# Shaping an antibody against a chalcone isomerase domain protein

A tryptophan sits in a loop between aromatic neighbours, near a helix rich in charged side chains. This is the site on the target, a chalcone isomerase domain-containing protein from Pseudomonadota. All structures and binding effects here are computed, and none is measured.

Target: MKRAALSFALALGCLASVPAGAQAPEPTLSAALQDKTTVGKARLRYWGFDVYDASLWALPGFDIGRFENQRFGLELAYLRDFKGADIAERSIDEMKGLATIEPAQATRWTQAMSKLFPDVKRGDRITGVHVPGSGARFYLNGRLLGEVADDAFSRLFFGIWLSPKTSQPRMRENLIQNIAGATRTP

Starting antibody Fv: VH: QVQLVQSGAEVKKPGASVKVSCKVSGYTSALREIHWVRQAPGKGLEWMGGFNRIFDGAIYAQKFQGRVTMTEDTSTDTAYMELSSLRSEDTAVYYCATGKFFGSNSVYFDPWGRGTLVTVSS VL: QSALTQPPSASGSPGQSVTISCTGTSSNIGGYYYVSWYQQHPGKAPKLMIYEDSKRPSGVPDRFSGSKSGNTASLTVSGLQAEDEADYYCSSFTSDGTRLVFGTGTKVTVL

In silico complex, binder last:
């Protein structure tokens, strides 16, 4: 519940240097992905349970081998209900499968995701937008949830789906199979 | 830290059912799974199925389809495996085990319960 | 379907190495699900020794190592000790993610 604050308290503070690509997040997904189209789709199944449908939104010519250097969106249309805290926990566990993460950093990233990720119901869509050099911006049903302004986080987070080291190579293969330069996994 | 405490040994007649419990104590992830594995005397390990509380659902080994039900009571953190239409070849130690998820291709069991001996005899 | 095939026994003297094979098909070990290995002493529950093909849980000595190539996984126990005498089982999920399969088991004897 937001209340309009009538008090203006201006504190003299150091304006933090804002890295390249740290512009304010777009308030809507349509604005964030206005020049992107769906270039891949796949369903995640786990233990035979349908979890979500993933859609990759990018420019034509998206290079999967260098995905970390390109802006894109990854939309998850959930097929089951999940608690946001469980989504965050699963995400950090998947990220740890891609690279060694210092324990303190893993804690900070898990906390950031837990604050951002809402509980979802079947039919809800969470979209992450990778902004190279800046971080990840998250949208629920087209509206901004917030961002993790950390490029290292964003590279590993989207690596869950797009890295050759993903724990879900069949899903990755289906997601990228129609992208030029894609490598098929045997 | 996580411990699985199973119900005690049971003796059953052919045609009966058995319901084995597995209480989870200590901290565990909401993403945990409880699997059931049995071992007949002198034989190897045989996976029966598993239950996932997030999906509120189970997967069963084909051999046990129609005879096994796996459930969990979230208010008591207790998993159950019920096997019906018992036969003498169902005599075995029945283990519950926690599935661990590190990189979702990975289903492995740690820790295990101590086992519940079920003896089916006439 | 079929259990993963392991040799029924293996043996070695203290200090030697023993390697246990676990052979499946492209529909299980040769797929994308990882292999795990379990040690079982008589009358005890199995204990996880190796997960994700080659990783050791905390508390498992580094003389236990795992590997996988194609449709075959291997567990190597180096520097054999008397306490390593046990049954060993591999496991893998099927490539479609719907069933878990254990190996037939290998009894390791320390001579």
């Amino acid at each position: 519940m937001k209340r309009a604050a009538l008090s203006f308290a201006l504190a003299l503070g150091c304006l933090a240097s804002v890295p390249a690509g740290a512009q304010a997040p777009e308030p809507t997904l349509s604005a964030a992905l206005q020049d992107k189209t769906t270039v891949g789709k796949a369903r995640l199944r786990y233990w035979g349970f349908d979890v979500y449908d993933a859609s990759l939104w990018a420019l034509p010519g998206f290079d999967i081998g260098r995905f970390e250097n390109q802006r894109f969106g990854l939309e998850l249309a959930y097929l089951r209900d999940f608690k946001g805290a469980d989504i965050a926990e699963r995400s950090i566990d998947e990220m740890k499968g891609l690279a060694t993460i210092e324990p303190a950093q893993a804690t900070r990233w898990t906390q950031a995701m837990s604050k951002l990720f809402p509980d979802v119901k079947r039919g809800d869509r969470i979209t992450g937008v990778h902004v190279p050099g800046s971080g990840a911006r998250f949208y629920l049903n087209g509206r901004l949830l917030g961002e993790v302004a950390d490029d290292a986080f964003s590279r590993l987070f989207f690596g869950i789906w797009l890295s050759p080291k993903t724990s879900q190579p069949r899903m990755r293969e289906n997601l990228i199979q129609n992208i030029a330069g894609a490598t098929r996994t045997p | 830290q996580v411990q699985l405490v199973q119900s005690g040994a049971e003796v059953k007649k052919p045609g009966a059912s058995v319901k084995v419990s597995c209480k989870v104590s200590g901290y565990t992830s909401a993403l945990r799974e409880i699997h059931w594995v049995r071992q007949a005397p002198g034989k190897g390990l045989e996976w029966m199925g598993g239950f996932n509380r997030i999906f509120d659902g189970a997967i069963y080994a084909q051999k046990f389809q129609g005879r096994v039900t796996m459930t969990e009571d979230t208010s008591t953190d207790t998993a159950y495996m019920e096997l019906s239409s018992l036969r003498s070849e169902d005599t075995a130690v029945y283990y519950c085990a926690t599935g661990k998820f590190f990189g979702s291709n990975s289903v492995y069991f740690d820790p295990w319960g101590r086992g519940t001996l079920v003896t089916v005899s006439s | 379907q079929s259990a993963l095939t392991q040799p029924p026994s293996a043996s070695g003297s203290p200090g030697q190495s023993v390697t246990i094979s676990c052979t499946g098909t492209s529909s299980n070990i040769g797929g994308y699900y990882y292999v795990s290995w379990y040690q079982q002493h008589p009358g005890k529950a199995p204990k996880l020794m190796i997960y994700e093909d080659s990783k050791r849980p905390s508390g498992v000595p580094d003389r236990f190592s795992g590997s996988k190539s194609g449709n075959t996984a291997s567990l190597t126990v180096s520097g054999l000790q008397a306490e390593d005498e046990a049954d060993y089982y591999c496991s893998s999920f099927t490539s479609d993610g719907t069933r878990l399969v254990f190996g037939t088991g290998t009894k390791v004897t320390v001579l």

HC and LC mark the antibody's heavy and light chains, each numbered sequentially, and unmarked residues belong to the target. Each mutant is built on and compared with the reference, the best design so far.

## 1. HC Gly103 to Ser, HC Asn105 to Thr, LC Ser95 to Gly

Do these replacements loosen the hold on the target? No, the predicted hold is about the same, and the reference stays.

In CDR-H3, HC Ser103 only grazes the target, as the glycine did. HC Thr105 keeps the contact with Ser167 and adds Pro169, while the backbone of LC Gly95 hydrogen-bonds to Arg170. The new contacts bring no net benefit.

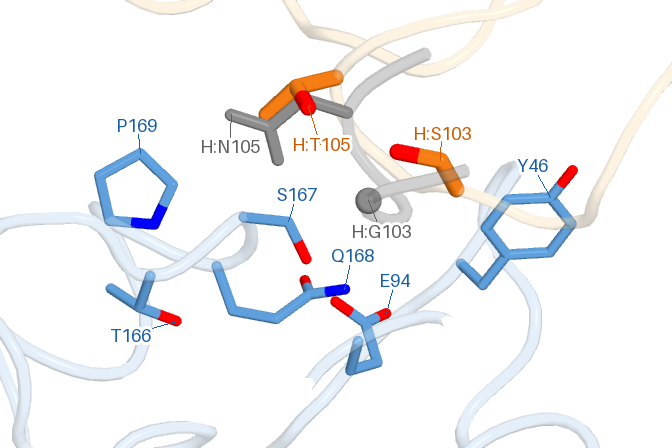
HC Asn105 to Thr and HC Gly103 to Ser near Tyr46, Ser167 and Pro169, with old side chains gray, new ones orange and target residues blue. These views use one predicted model apiece and draw its polar contacts as dashes; the text counts only contacts that most of the models share.

## 2. HC Phe55 to Asp, HC Ser104 to Asp, LC Gly97 to Met

After these replacements, does the antibody bind more or less avidly? Far less avidly, the prediction says.

HC Phe55, in CDR-H2, nestles among Tyr46, Phe49, Val51, Arg80 and Phe82. HC Ser104 hydrogen-bonds to Gln168, and LC Gly97 brushes Trp47. The mutant has no reliable placement. A carboxylate in the largely nonpolar pocket of HC Phe55 is a plausible cause, though no replacement is isolated.

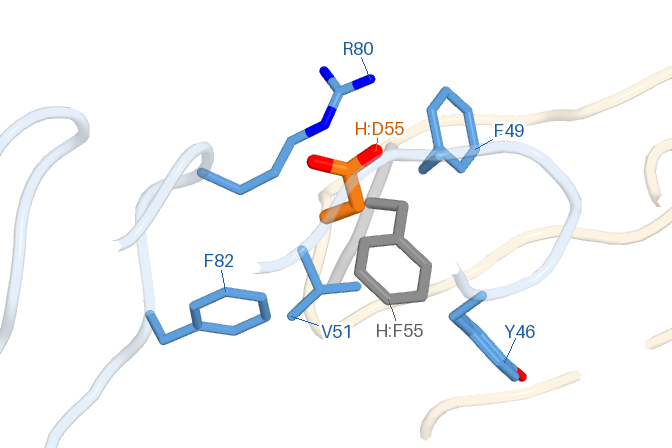
HC Phe55 to Asp, with Tyr46, Phe49, Val51, Arg80 and Phe82.

## 3. HC Phe55 to Tyr

Is this mutant worse at binding than the reference? Yes, it is predicted to be far worse.

Tyrosine adds only a hydroxyl, yet the model no longer settles on a bound arrangement. The pocket around Val51 and Phe82 probably suits a plain hydrocarbon ring and accommodates a polar tip poorly.

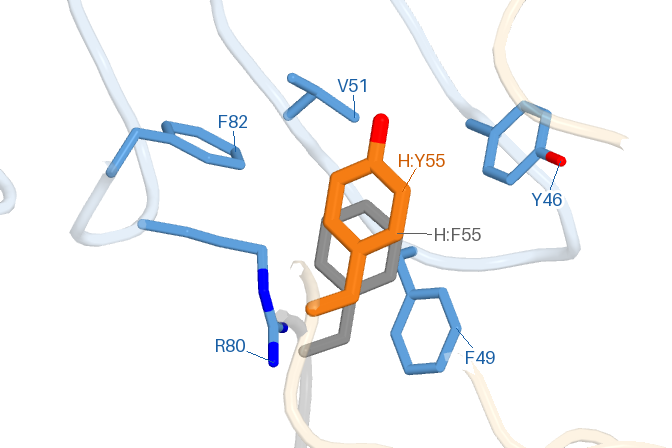
HC Phe55 to Tyr, with Tyr46, Phe49, Val51, Arg80 and Phe82.

## 4. HC Asn105 to Asp

Does this replacement gain affinity? No, predicted affinity falls sharply.

HC Asn105 rests against Ser167, and the mutant cannot be positioned with confidence. Aspartate has nearly the same shape but is charged and lacks the amide's hydrogen-bond donor. Since neutral threonine is tolerated in mutant 1, the charge may be the trouble.

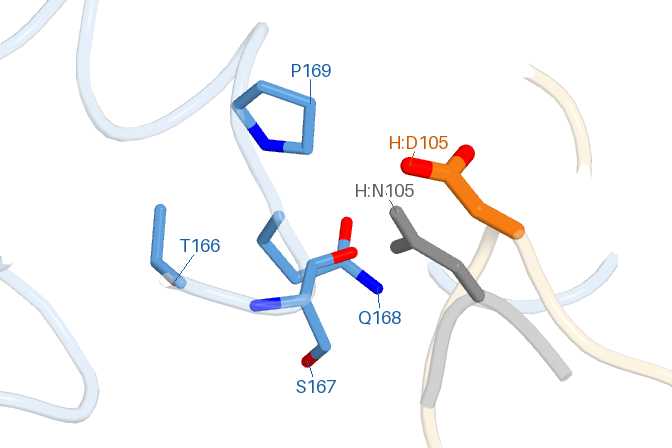
HC Asn105 to Asp, laid onto the earlier design's pose beside Thr166, Ser167, Gln168 and Pro169.

## 5. HC Phe55 to Tyr, HC Ala58 to Gly, HC Gly103 to Tyr

Would you call the result a stronger or weaker binder? Much weaker, as modelled.

In the reference, HC Ala58 lightly touches Phe49, and HC Gly103 skims Asp93, Glu94 and Ser167. The mutant yields no dependable complex. HC Tyr55 is already costly alone, and its companions do not rescue it.

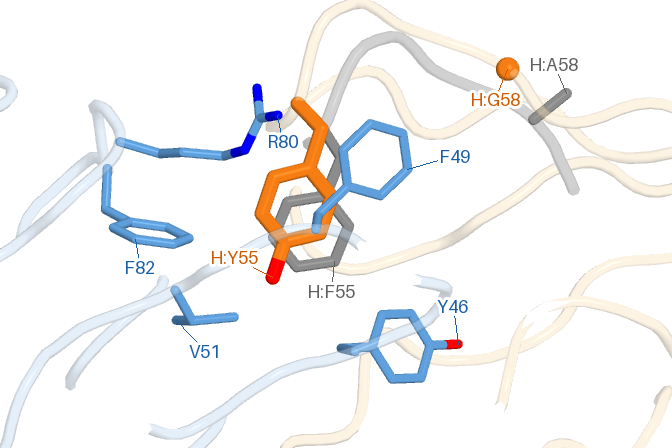
HC Phe55 to Tyr and HC Ala58 to Gly, with Tyr46, Phe49, Val51, Arg80 and Phe82.

## 6. HC Ser104 to Pro

Would this mutant outcompete the reference for the target? Yes, it is expected to, and it becomes the reference.

HC Pro104 still leans on Tyr46 but gives up the serine's hydrogen bond to Gln168. Nearby, HC Phe101 gains contact with Phe82. Proline restricts the backbone, so it may steady CDR-H3 in a useful shape that outweighs the lost bond.

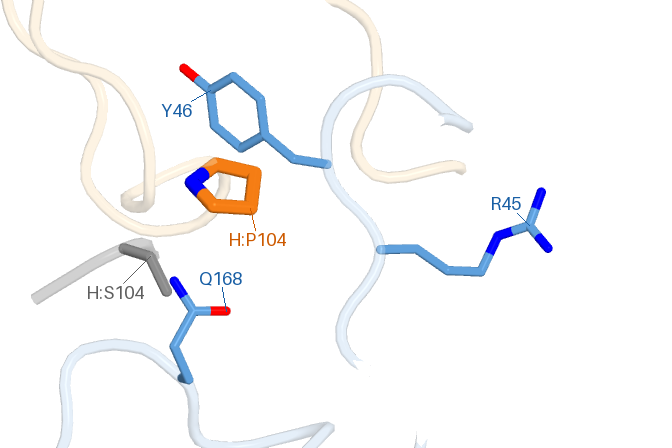
HC Ser104 to Pro near Arg45, Tyr46 and Gln168, with the old binder laid onto the new pose.

## 7. HC Phe102 to Ile

Does this replacement reduce the antibody's grip? Yes, the computed grip is greatly reduced.

The ring of HC Phe102 lies against Leu44 and Arg90, and its backbone hydrogen-bonds to Arg90. With isoleucine, the placement becomes uncertain. In this setting, the shorter, branched side chain may fail to fill the ring's space.

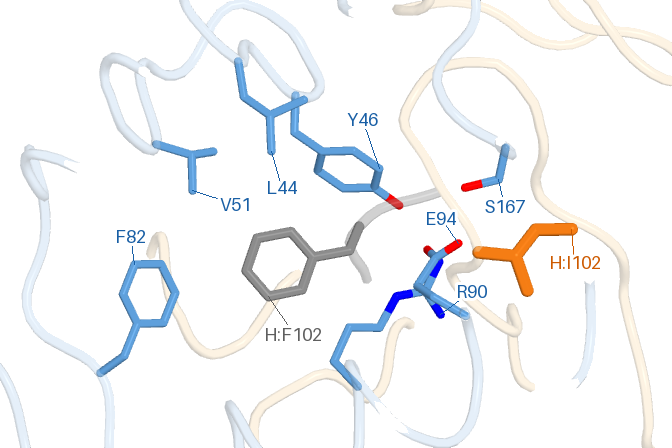
HC Phe102 to Ile, laid onto the earlier design's pose near Leu44, Tyr46, Arg90 and Glu94.

## 8. HC Asn52 to Leu, HC Phe102 to Ile, HC Gly103 to Asn

With these replacements, is binding more or less avid? Far more avid in the prediction, and all three enter the reference.

HC Leu52 keeps the contact with Trp47 and extends to Phe49, a natural match for a nonpolar side chain. HC Ile102 retains the backbone bond to Arg90 but now lies against Asp93 and Glu94. HC Asn103 settles on Ser167, which the glycine does not engage in the reference. Elsewhere, framework HC Trp47 meets the target's Trp47 and HC Ile54 reaches Asp86, while HC Glu33 leaves the target's tryptophan.

HC Ile102 alone is harmful, so its effect evidently depends on its companions. The gain belongs to the combination.

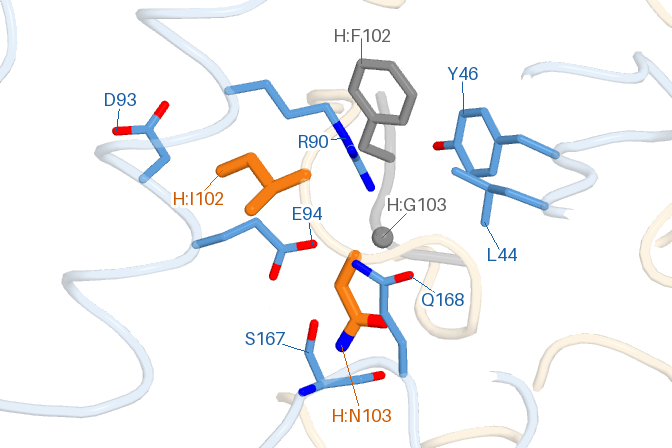
HC Phe102 to Ile and HC Gly103 to Asn, with Leu44, Arg90, Asp93, Glu94 and Ser167.

## 9. HC Ile102 to Leu, HC Pro104 to Ser, HC Asn105 to Pro

Does this mutant bind less well than the reference? Yes, far less well by prediction.

HC Leu102 trades Asp93 and Glu94 for Tyr46. HC Ser104 makes only glancing contact where proline sat against Leu44 and Gln168, and HC Pro105 cannot keep asparagine's hydrogen bond to the Ser167 backbone. The antibody shifts, and HC Glu33 loses Tyr46. Moving the proline may reshape the loop, though the blame cannot be divided.

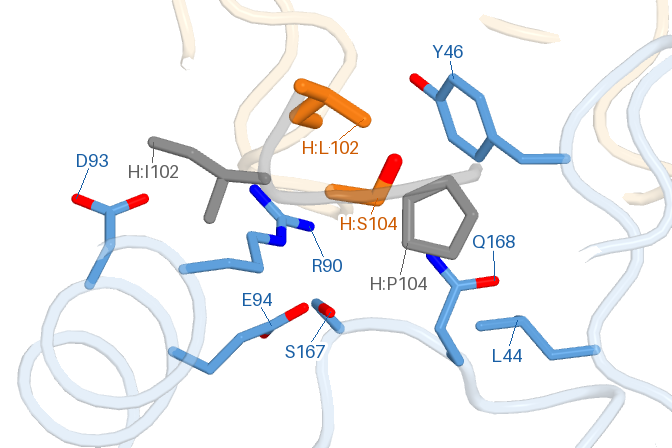
HC Ile102 to Leu and HC Pro104 to Ser, with Leu44, Tyr46, Arg90 and Gln168.

## 10. HC Phe55 to Tyr

Does this replacement raise affinity in the present reference? No, it greatly lowers the predicted affinity.

HC Tyr55 hydrogen-bonds to the Tyr46 backbone and still touches Phe49 and Arg80, but it no longer packs against Tyr46, Val51 or Phe82. HC Leu52 also loses Phe49. The new bond apparently cannot repay the lost nonpolar fit, in keeping with mutants 3 and 5.

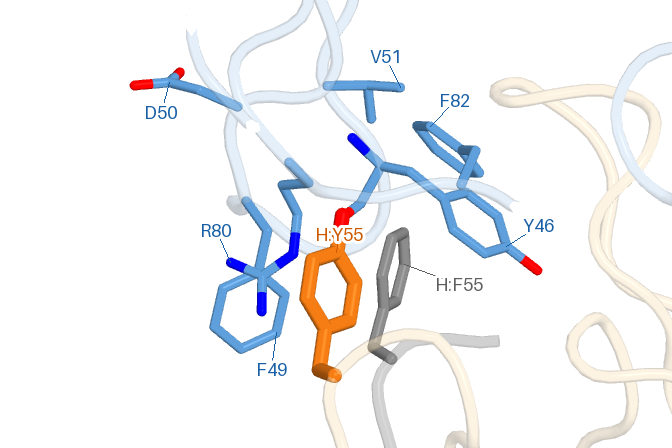
HC Phe55 to Tyr, with Tyr46, Phe49, Asp50, Val51, Arg80 and Phe82.

## 11. HC Gly57 to Ala

Does this make a stronger or weaker binder? A stronger one, as computed, and it becomes the reference.

HC Gly57 has no lasting contact with the target, whereas alanine sets a methyl group against Phe49. This probably completes the nonpolar cover that CDR-H2 gives the ring, and it may also make the loop less flexible.

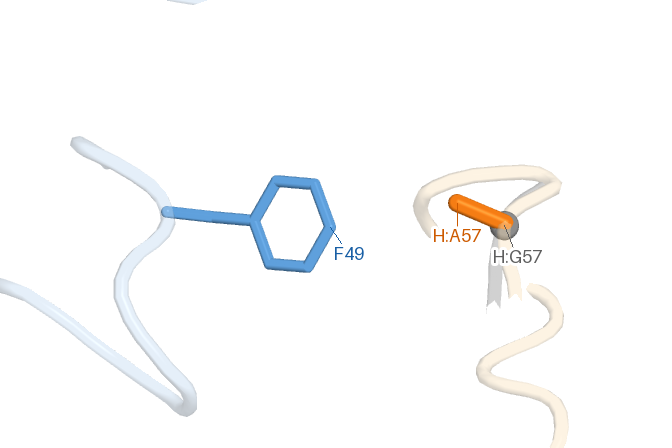
HC Gly57 to Ala beside Phe49.

## 12. HC Leu31 to Arg, HC Ile102 to Tyr, HC Val107 to Leu

Would this mutant beat the reference to the target? No, it is expected to lose by a wide margin.

In CDR-H1, HC Arg31 forms a salt bridge with Asp93 but abandons leucine's packing on Glu89 and Arg90. HC Lys100 loses its own bridge to Glu89. HC Tyr102 has no stable contact, forfeiting the bond to Arg90, while HC Leu107 touches Trp47 as valine did. The new charge pair seems outweighed by these losses along the helix.

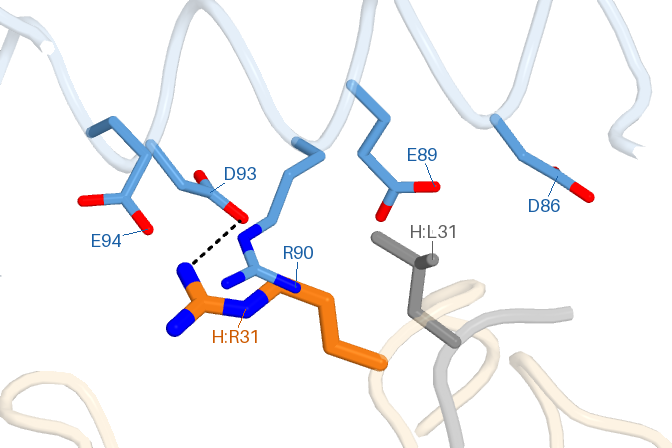
HC Leu31 to Arg, with Asp86, Glu89, Arg90, Asp93 and Glu94.

## 13. HC Tyr27 to Phe, HC Leu31 to Phe, HC Glu33 to Gly

Do these replacements weaken the hold? Yes, the modelled hold is far weaker.

HC Phe27 lacks the hydroxyl for bonding to Glu89, and HC Gly33 has no side chain for bonding to Tyr46. HC Phe31 keeps Arg90 but swaps Glu89 for Asp86. HC Lys100 also loses its salt bridges to Glu89 and Asp93. Together, the replacements probably dismantle a supporting polar network.

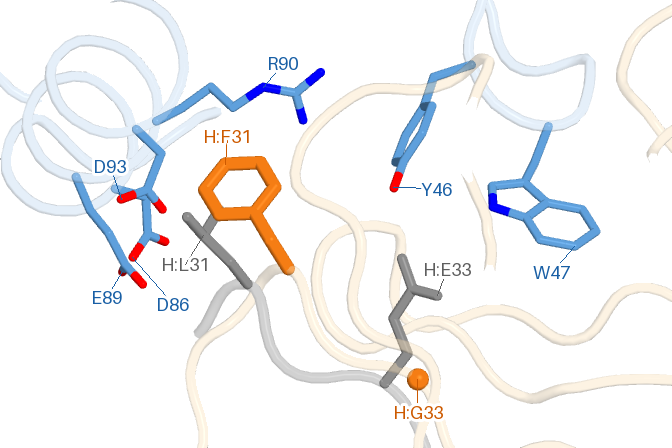
HC Leu31 to Phe and HC Glu33 to Gly, with Tyr46, Trp47, Asp86, Glu89 and Arg90.

## 14. LC Phe93 to Leu

After this replacement, is binding more or less avid? Apparently neither: predicted binding is about the same, and the reference stays.

In CDR-L3, leucine keeps phenylalanine's contact with Trp47 but loses Tyr46. The backbone hydrogen bond between LC Gly97 and Trp47 also disappears. These contacts seem dispensable here, perhaps because the tryptophan remains covered.

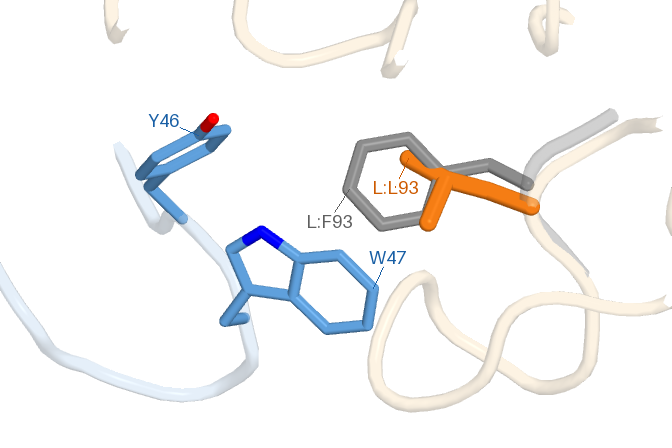
LC Phe93 to Leu beside Tyr46 and Trp47.

## What the predictions favor

The best design is mutant 11, predicted to bind far better than the start. It carries HC Asn52 to Leu, Gly57 to Ala, Phe102 to Ile, Gly103 to Asn and Ser104 to Pro, all in the heavy chain.

Final antibody Fv: VH: QVQLVQSGAEVKKPGASVKVSCKVSGYTSALREIHWVRQAPGKGLEWMGGFLRIFDAAIYAQKFQGRVTMTEDTSTDTAYMELSSLRSEDTAVYYCATGKFINPNSVYFDPWGRGTLVTVSS VL: QSALTQPPSASGSPGQSVTISCTGTSSNIGGYYYVSWYQQHPGKAPKLMIYEDSKRPSGVPDRFSGSKSGNTASLTVSGLQAEDEADYYCSSFTSDGTRLVFGTGTKVTVL

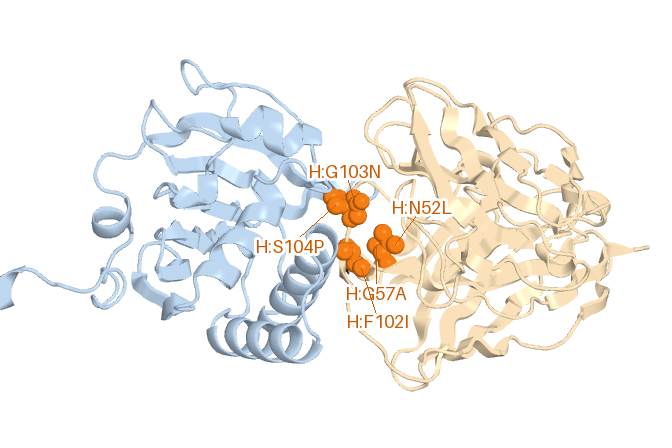
The final complex, with the target pale blue, the binder pale orange and side chains that differ from the start as orange spheres.

The predictions favor nonpolar cover for the target's aromatic patch. HC Phe55 fills the pocket, HC Leu52, HC Ala57 and HC Ile59 cover Phe49, and both chains surround Trp47, where LC position 93 accepts phenylalanine or leucine.

In CDR-H3, they favor proline at HC 104, a neutral polar residue at HC 105, and HC Ile102 when accompanied by HC Leu52 and HC Asn103. The best design also keeps polar partners: HC Tyr27 and HC Ser29 for Glu89, HC Lys100 for Glu89 and Asp93, and HC Glu33 for Tyr46, with HC Leu31 lying along the helix.

They disfavor tyrosine at HC 55, aspartate at HC 105, and combinations that trade established packing or polar networks for an isolated new bond.